Recognition of a streptococcal MucBP domain-containing protein by a minibinder

The site considered here, on a MucBP domain-containing protein from an unclassified Streptococcus, poses a mixed chemical problem. An extended loop near the end of the chain exposes backbone groups between hydrophobic and aromatic side chains, while the neighboring strands set an isoleucine among lysines and an arginine. A partner has to accommodate both surfaces and compensate for the water it displaces from their polar groups.

Target sequence: IGEAYQGTKPAEIEKDGKTYVLSTTKPVRSNEGDAPETGKVKEGKQTIVYQYVLKEDPTPEVKKGEVVVTYVDTEGEQIKTSVKDVENGDVDSDYDTVVDNRPEIIKTEDGKTYKLVPAGEYKVGTVDEQGHLTTSDATTGKVEEGTKTVTYVYRELGKYIPYIPE

Starting minibinder, 83 residues: MYKEINKLVYKFGKELGKKYGKAFENYKPSMYIDEIEDPIAFIIEIKANKKQVKEIKKEFLKFFKKLSKKYGVKFELFIEVKQ

A model of the two together, with the target as the first chain:
């Protein structure tokens, strides 16, 4: 039993079978004319053409995730409010916390100034050359369902040495 | 040694600023020292745009490399852009 379903599109078709949802997007051969071959058989030749198989489907249930960046000192205490690098992103989309969410210097409201620490071992854990706590989620990557947390580690600057020009 | 280094960095930035004009109008280097195992940190305050910041950072890094060889110490450089 076939169903003479056609999307004649002059070229590409999208058809409902898939969705429109968006449809419309292209007025291809909307095949509504084909009474769905609901249980019927045709003699002769029958061809079922289901087109548009590829649509970027806006599956309504696209899974989402978030990426949060936290800022701590070498003891693990938070020194700055966390930020959401990705607030509600599609799973498998890219994220990158380094460009906009890794300040080299943080100045806090109580007047302290912190710098990213060099790579090394600290009480909070091992930190790499990006100031990134290696036990936290990677600084870049793909969004996954749930929350990735990327942690950068800082230490208060040391003693200020003033210079008064001669 | 620290006073000498501070003076050299200040003078280097003043001379470099002749090339960058207004970006160095409020140029202020600030030196911080920590425990002996940490690099000497400098925060360089300037008013440069992003392209200028990249160029200025490269010049300071080259200068700090020379200072590291001369004094046997390590440096960290941070550029703070003021509005």
């Amino acid at each position: 039993i076939g169903e003479a379903y056609q999307g004649t599109k002059p070229a590409e078709i999208e058809k409902d079978g898939k969705t429109y949802v968006l449809s419309t997007t292209k007025p291809v051969r909307s095949n509504e004319g084909d009474a769905p071959e609901t249980g019927k058989v045709k003699e002769g030749k029958q061809t079922i053409v289901y087109q548009y198989v590829l649509k970027e489907d806006p599956t309504p249930e696209v899974k989402k995730g978030e990426v949060v960046v936290t800022y701590v000192d070498t003891e693990g205490e938070q020194i700055k409010t966390s930020v959401k690098d990705v607030e509600n992103g599609d799973v498998d989309s890219d994220y990158d916390t380094v460009v906009d969410n890794r300040p080299e210097i943080i100045k806090t409201e109580d007047g302290k100034t912190y710098k990213l620490v060099p790579a090394g071992e600290y009480k909070v854990g091992t930190v790499d050359e990006q100031g990134h706590l290696t036990t936290s989620d990677a600084t870049t990557g793909k969004v996954e369902e749930g929350t990735k947390t990327v942690t950068y580690v800082y230490r208060e600057l040391g003693k200020y040495i003033p210079y008064i020009p001669e | 040694m620290y006073k000498e280094i501070n003076k050299l960095v200040y003078k280097f930035g003043k001379e470099l600023g002749k090339k960058y004009g207004k970006a160095f109008e409020n140029y202020k280097p600030s030196m911080y020292i920590d425990e002996i195992e940490d690099p000497i940190a400098f925060i360089i305050e300037i008013k440069a745009n992003k392209k200028q910041v990249k160029e200025i950072k490269k010049e300071f890094l080259k200068f700090f490399k020379k200072l590291s060889k001369k004094y046997g110490v390590k440096f960290e450089l941070f550029i703070e852009v003021k509005q």

All structures and binding outcomes described here come from computational prediction, and none has been measured.

At the start, the binder's first strand pairs with the target backbone at Lys159 and Ile161, its first helix lies against target Tyr163, and its second and third strands meet the region around target Ile105, Lys115 and Arg155. Each mutant is made from, and compared with, the best design so far, called the working design. Mutations always refer to the binder.

1. M31W enlarges a first-strand methionine that makes both a backbone hydrogen bond and a packing contact with target Ile161. The mutation is predicted to weaken binding greatly. No reliable bound arrangement emerges, which suggests that a rigid indole cannot fit where the flexible methionine lies beside the paired backbones.

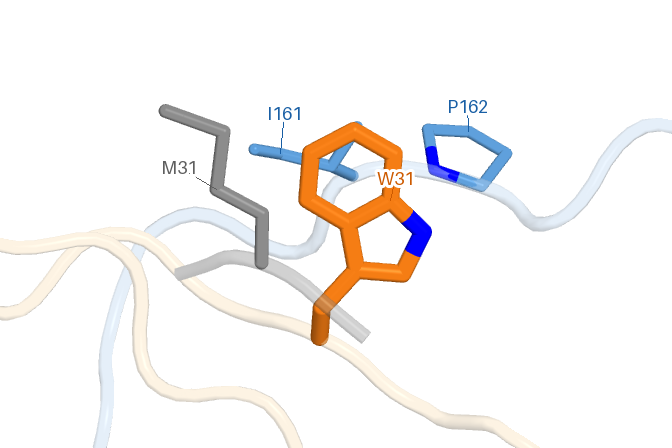
M31W beside target Ile161 and Pro162, with the old side chain in gray, the new one in orange and target residues in blue. Each close-up shows one of several predicted models, with close polar atoms joined by dashes; a bond that most other predictions lack is treated as absent in the text.

2. D38E lengthens a second-strand aspartate that forms a salt bridge with target Arg155. Predicted binding is essentially unchanged. Glutamate makes the same bridge, so the flexible arginine apparently accommodates either reach. The working design keeps Asp38.

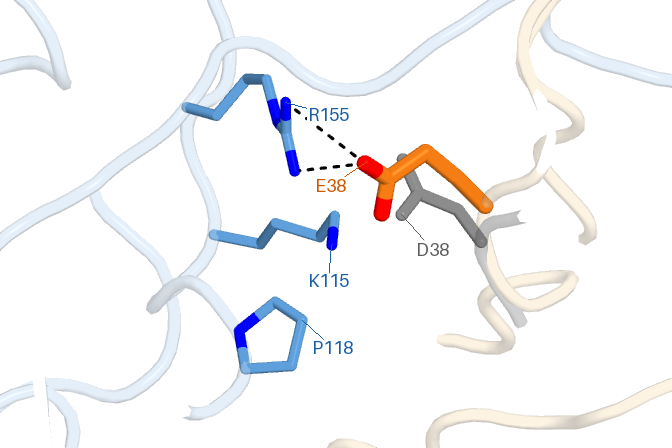
D38E with target Lys115, Pro118 and Arg155.

3. K7Y puts an aromatic ring in the first helix, where Lys7 rests against target Tyr163. By the score, the mutant is level with the working design. Tyr7 touches the same residue, while binder Tyr10 loses contact with target Pro165. A ring seems to offer no net advantage over the lysine's hydrocarbon stem.

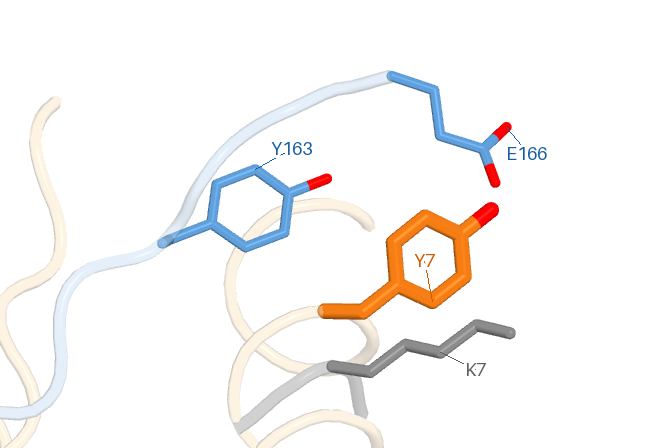
K7Y near target Tyr163 and Glu166.

4. I33L moves the branch point of a first-strand residue that pairs with the backbone of target Lys159 and lies against target Ile161. The score hardly moves. Leucine preserves both interactions, and binder Asp34 gains a salt bridge to target Lys115 without evident benefit. Either aliphatic isomer appears to fit, and Ile33 stays.

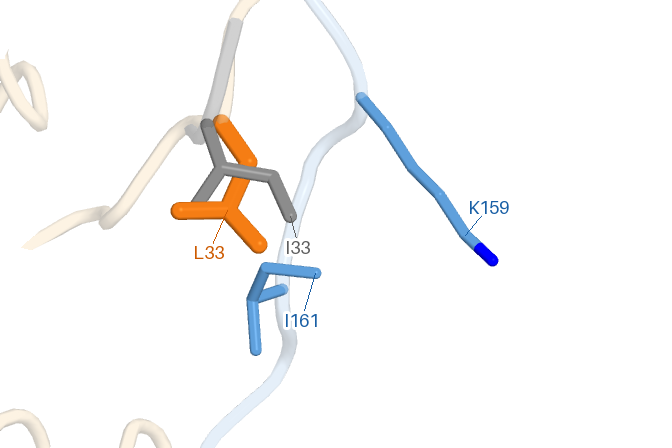
I33L alongside target Lys159 and Ile161.

5. D38N removes the charge with which binder Asp38 engages target Arg155, while keeping nearly the same shape. The mutation is predicted neither to strengthen nor to weaken binding appreciably. Asn38 has no persistent target contact, and binder Tyr32 loses its packing with target Gly158 and Lys159. The bridge seems dispensable, perhaps because its attraction barely repays the cost of desolvating the charges.

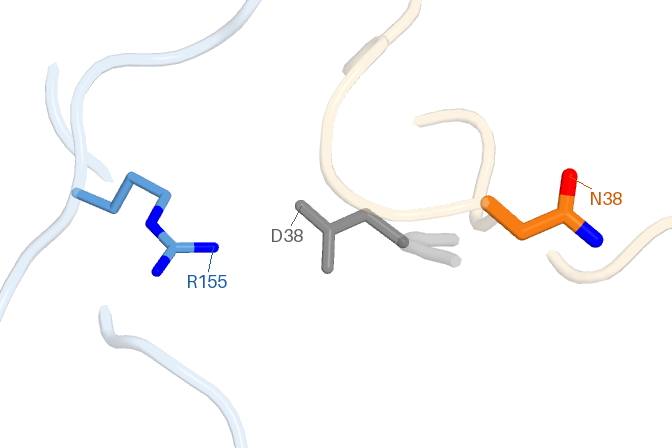
D38N and target Arg155.

6. N6Q extends a first-helix amide that hydrogen-bonds to the backbone of target Ile161 and touches target Tyr163. This mutant scores about the same as the working design. Gln6 retains those contacts and also bonds to the backbone of target Pro162. The cost of ordering a longer side chain may offset the added bond.

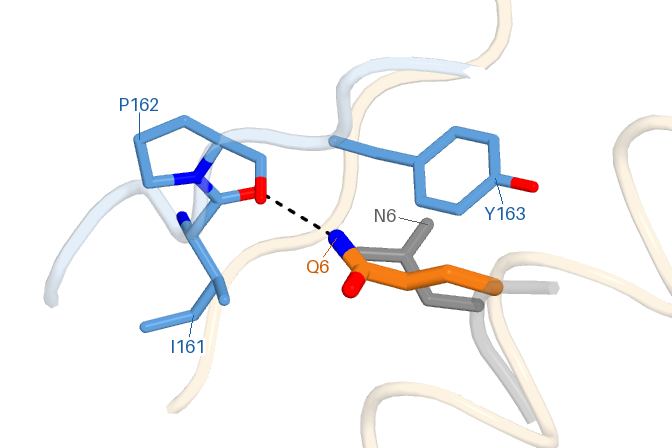
N6Q with target Ile161, Pro162 and Tyr163.

7. E15K reverses a charge in the first helix, at a position with no lasting contact to the target. Predicted binding stays much as it was. Lys15 likewise finds no partner, as expected of a position outside the interface.

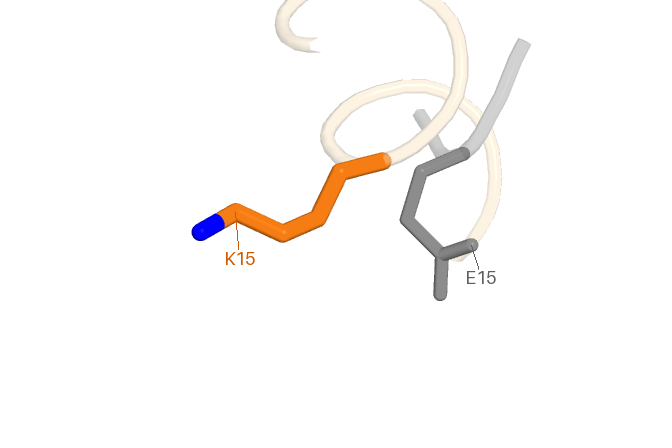
E15K, with no target residue near enough to be drawn.

8. F78W expands the third-strand ring that sits against target Glu104, Ile105 and Lys115. The mutant is inferior by the score. It cannot be placed on the target with confidence, so its contacts are unknown. Plausibly, the surface formed by the isoleucine and the stems of the charged residues fits a phenyl ring better than the larger indole.

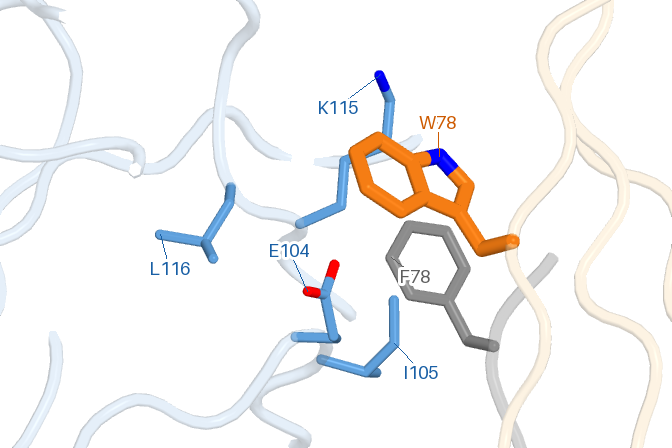
F78W among target Glu104, Ile105, Lys115 and Leu116.

9. Y32L substitutes a branched aliphatic group for the first-strand tyrosine that spans target Leu157, Gly158, Lys159 and Tyr160. A severe weakening of binding is predicted, and the complex no longer has a dependable geometry. Leucine probably lacks the reach and flat face needed to cover this stretch of loop.

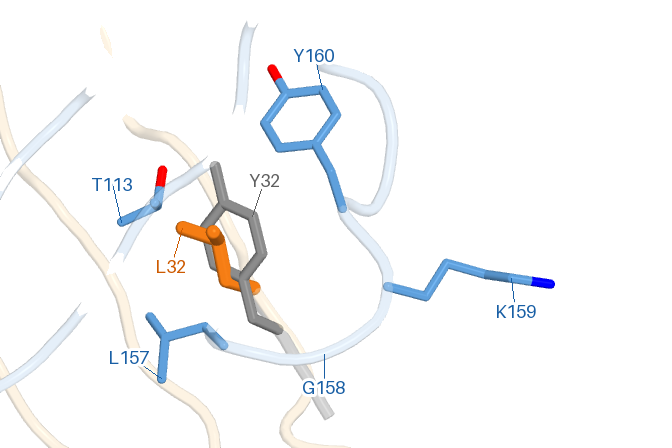
Y32L with target Thr113 and the segment from Leu157 to Tyr160.

10. Y10F deletes the hydroxyl of a first-helix tyrosine that contacts target Tyr163 and Pro165. The change is neutral by the score. Phe10 stays against Tyr163 but loses the proline, suggesting that neither the hydroxyl nor that outer contact contributes much.

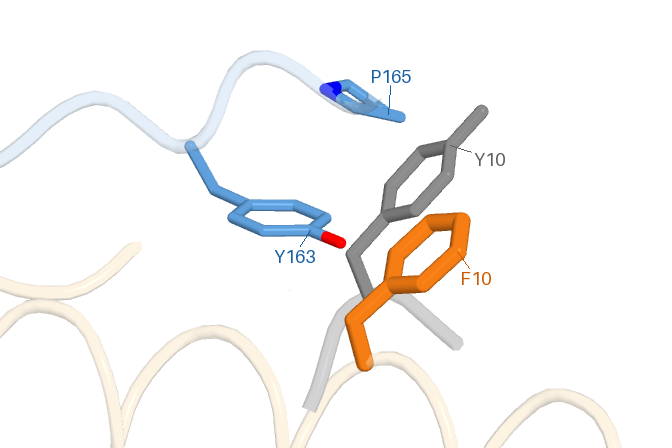
Y10F next to target Tyr163 and Pro165.

11. E76D shortens a third-strand glutamate that lies along target Lys115 and forms a salt bridge with it. Little difference in binding is predicted. Aspartate keeps the bridge and gives up the packing, which therefore seems of minor value. The starting sequence is still the working design.

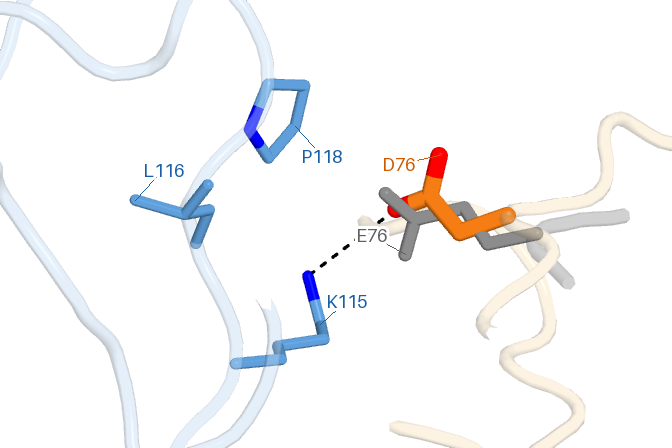
E76D near target Lys115, Leu116 and Pro118.

12. E80L replaces a third-strand glutamate, salt-bridged to target Lys107, with a nonpolar residue. The mutation is predicted to strengthen binding, and the mutant becomes the working design. Leu80 now rests on target Ile105. Besides the original bridge, the design loses that between binder Lys57 and target Glu104, along with the contacts of binder Tyr32 to target Gly158 and Lys159. Covering the hydrophobic isoleucine is apparently worth more than all of these.

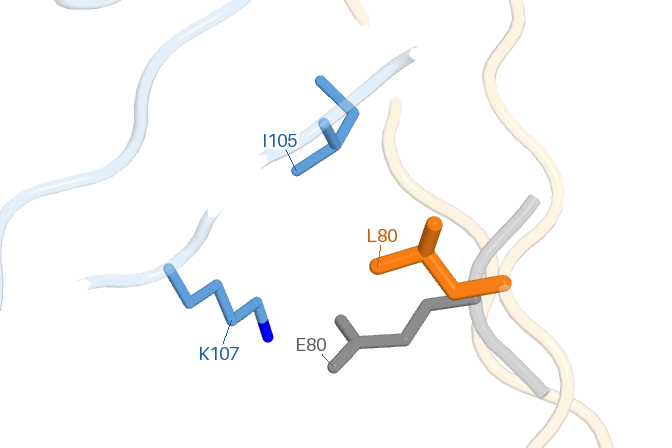
E80L beside target Ile105 and Lys107.

13. F78L, made with Leu80 in place, exchanges the ring that meets target Glu104, Ile105 and Lys115 for a smaller aliphatic group. By the score, the result is far inferior. Leu78 still reaches Glu104 and Ile105 but not Lys115, against which binder Glu76 now packs. Taken with the tryptophan mutant, this points to a site that selects for the size and shape of phenylalanine as well as for hydrophobicity.

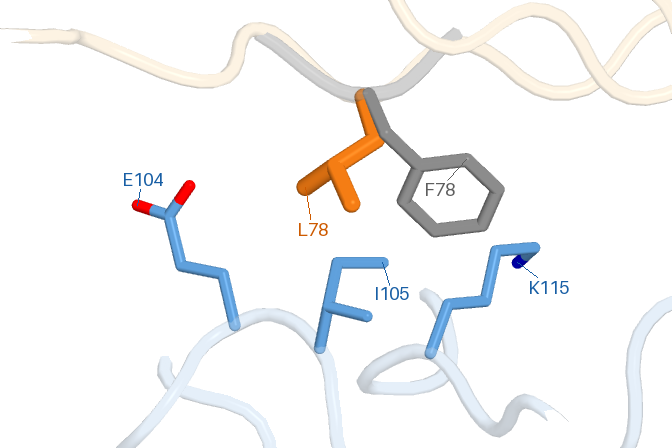
F78L with target Glu104, Ile105 and Lys115, the previous binder superimposed on the new pose.

14. I33T introduces a smaller, polar side chain where isoleucine touches target Ile161 and pairs with the backbone of target Lys159. Binding is predicted to weaken. Thr33 keeps both interactions; elsewhere, binder Leu80 loses target Ile105 and binder Glu76 gains packing with target Lys115. Threonine suits a strand well, so the likelier cause is poorer nonpolar burial, here and possibly at Leu80.

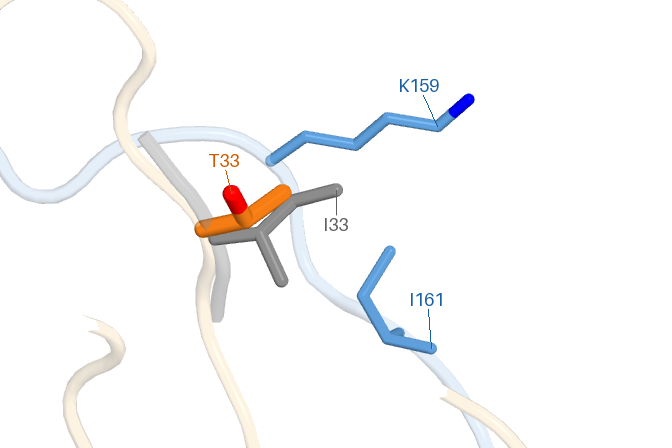
I33T with target Lys159 and Ile161.

15. I33Y places a large aromatic group at the same position, opposite target Lys159 and Ile161. The mutant is inferior to the working design by the score. The backbone bond and the packing persist, and binder Tyr32 even regains target Gly158, so the contacts do not explain the decline. The series as a whole suggests a preference for a medium-sized aliphatic residue.

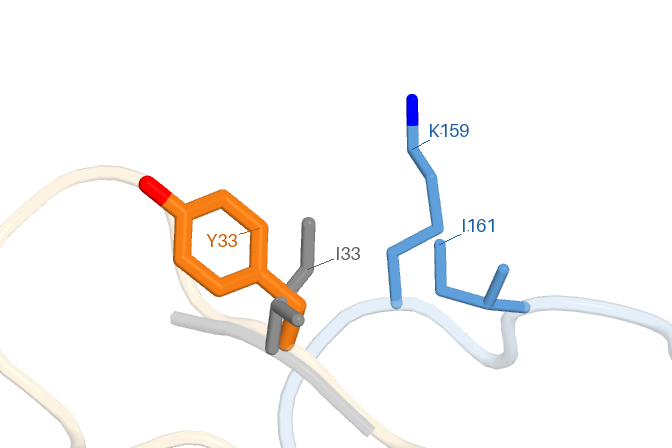
I33Y with target Lys159 and Ile161.

16. L80F enlarges the binder leucine that covers target Ile105. The mutation is predicted to weaken binding sharply. Phe80 touches both Ile105 and Lys107 of the target, while binder Asp38 loses its bridge to target Arg155. Because that bridge was expendable in D38N, a more plausible explanation is that the rigid ring disturbs the seating of the sheet, despite its wider contact.

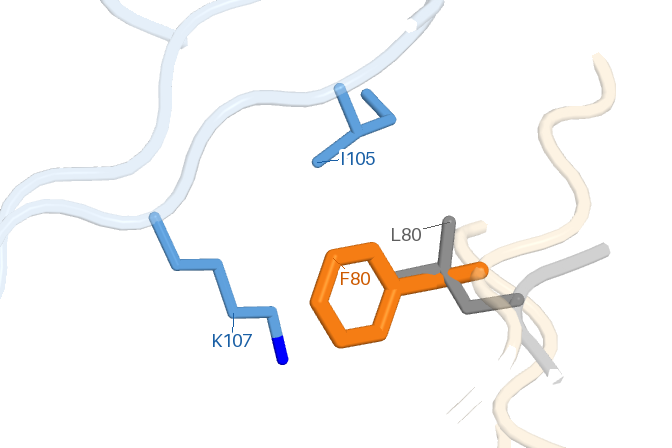
L80F beside target Ile105 and Lys107.

17. N6Y exchanges the amide that bonds to the backbone of target Ile161 and touches target Tyr163 for a phenol. Weaker binding is predicted. Tyr6 lies against target Tyr163 and Pro165 but makes no backbone hydrogen bond. Binder Tyr10 loses Tyr163, while binder Tyr32 picks up target Thr113. Since glutamine kept the bond and was tolerated, its loss is a likely cause, perhaps compounded by competition between the binder's rings.

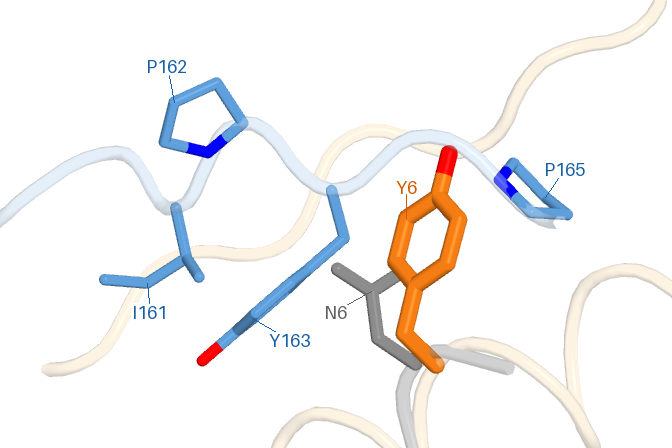
N6Y with target Ile161, Pro162, Tyr163 and Pro165.

18. P39K replaces a second-strand proline that has no stable contact with the target. The mutant is far superior by the score and becomes the working design. Lys39 makes no stable contact either. Binder Tyr32, however, now hydrogen-bonds to target Thr113 and packs against it and target Lys159, while binder Asp38 loses its bridge to target Arg155. The effect appears indirect: proline restricts the backbone and lacks an amide hydrogen, so its removal may let the sheet settle more favorably. A contribution from the added charge cannot be excluded.

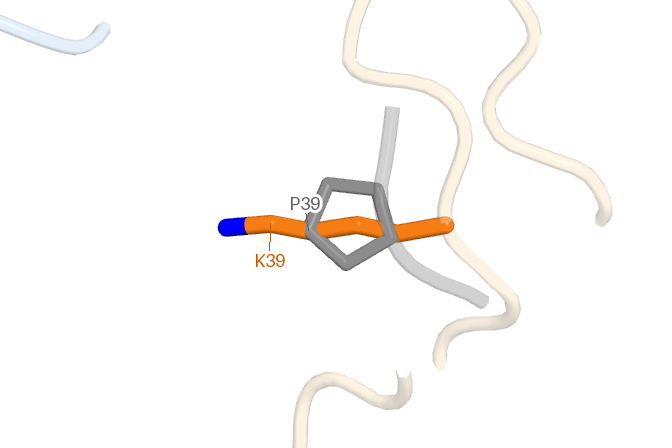
P39K, with no target residue near enough to be drawn.

The best design overall is E80L+P39K. It is far superior to the starting design by the score, and its interface is predicted with confidence.

Final sequence: MYKEINKLVYKFGKELGKKYGKAFENYKPSMYIDEIEDKIAFIIEIKANKKQVKEIKKEFLKFFKKLSKKYGVKFELFILVKQ

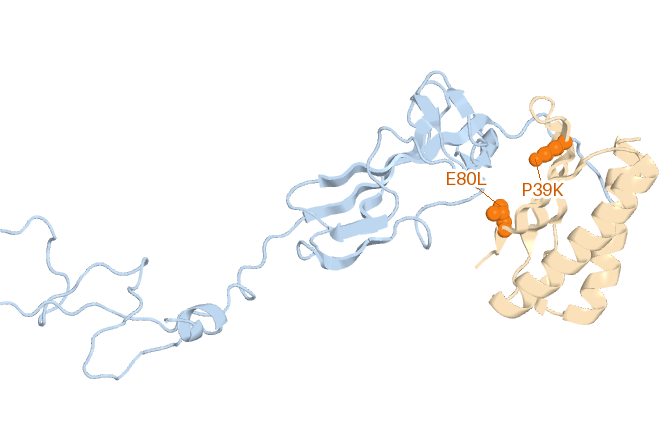
The whole final complex, with the target in pale blue, the binder in pale orange and the side chains changed by E80L+P39K as orange spheres.

For this target, the predictions favor a binder that pairs a strand with the exposed loop and supports that pairing with closely fitted side chains. Binder Met31 and Ile33 supply the backbone hydrogen bonds to target Ile161 and Lys159. Methionine is much preferred to tryptophan at position 31, and position 33 suits isoleucine or leucine better than threonine or tyrosine. Between them, binder Tyr32 covers target Leu157, Lys159 and Tyr160 and bonds to target Thr113, at a position where leucine is a poor substitute. In the first helix, an amide at position 6 reaches the target backbone, while positions 7 and 10 tolerate some variation against target Tyr163.

The other center of recognition is target Ile105, covered by binder Ile43, Phe78 and Leu80. Here the predictions favor phenylalanine over both tryptophan and leucine at position 78, and leucine over both glutamate and phenylalanine at position 80. Salt bridges surround these contacts in the final model, joining binder Asp34 and Glu37 to target Arg155, binder Glu37 and Glu76 to target Lys115, and binder Glu45 to target Lys107. Their individual worth is unestablished, and the bridges removed by mutation at positions 38 and 80 appear expendable. The predictions therefore favor putting nonpolar fit and backbone hydrogen bonds first, while avoiding oversized rings at the closely packed positions, smaller replacements for the central aromatics, and proline at binder position 39.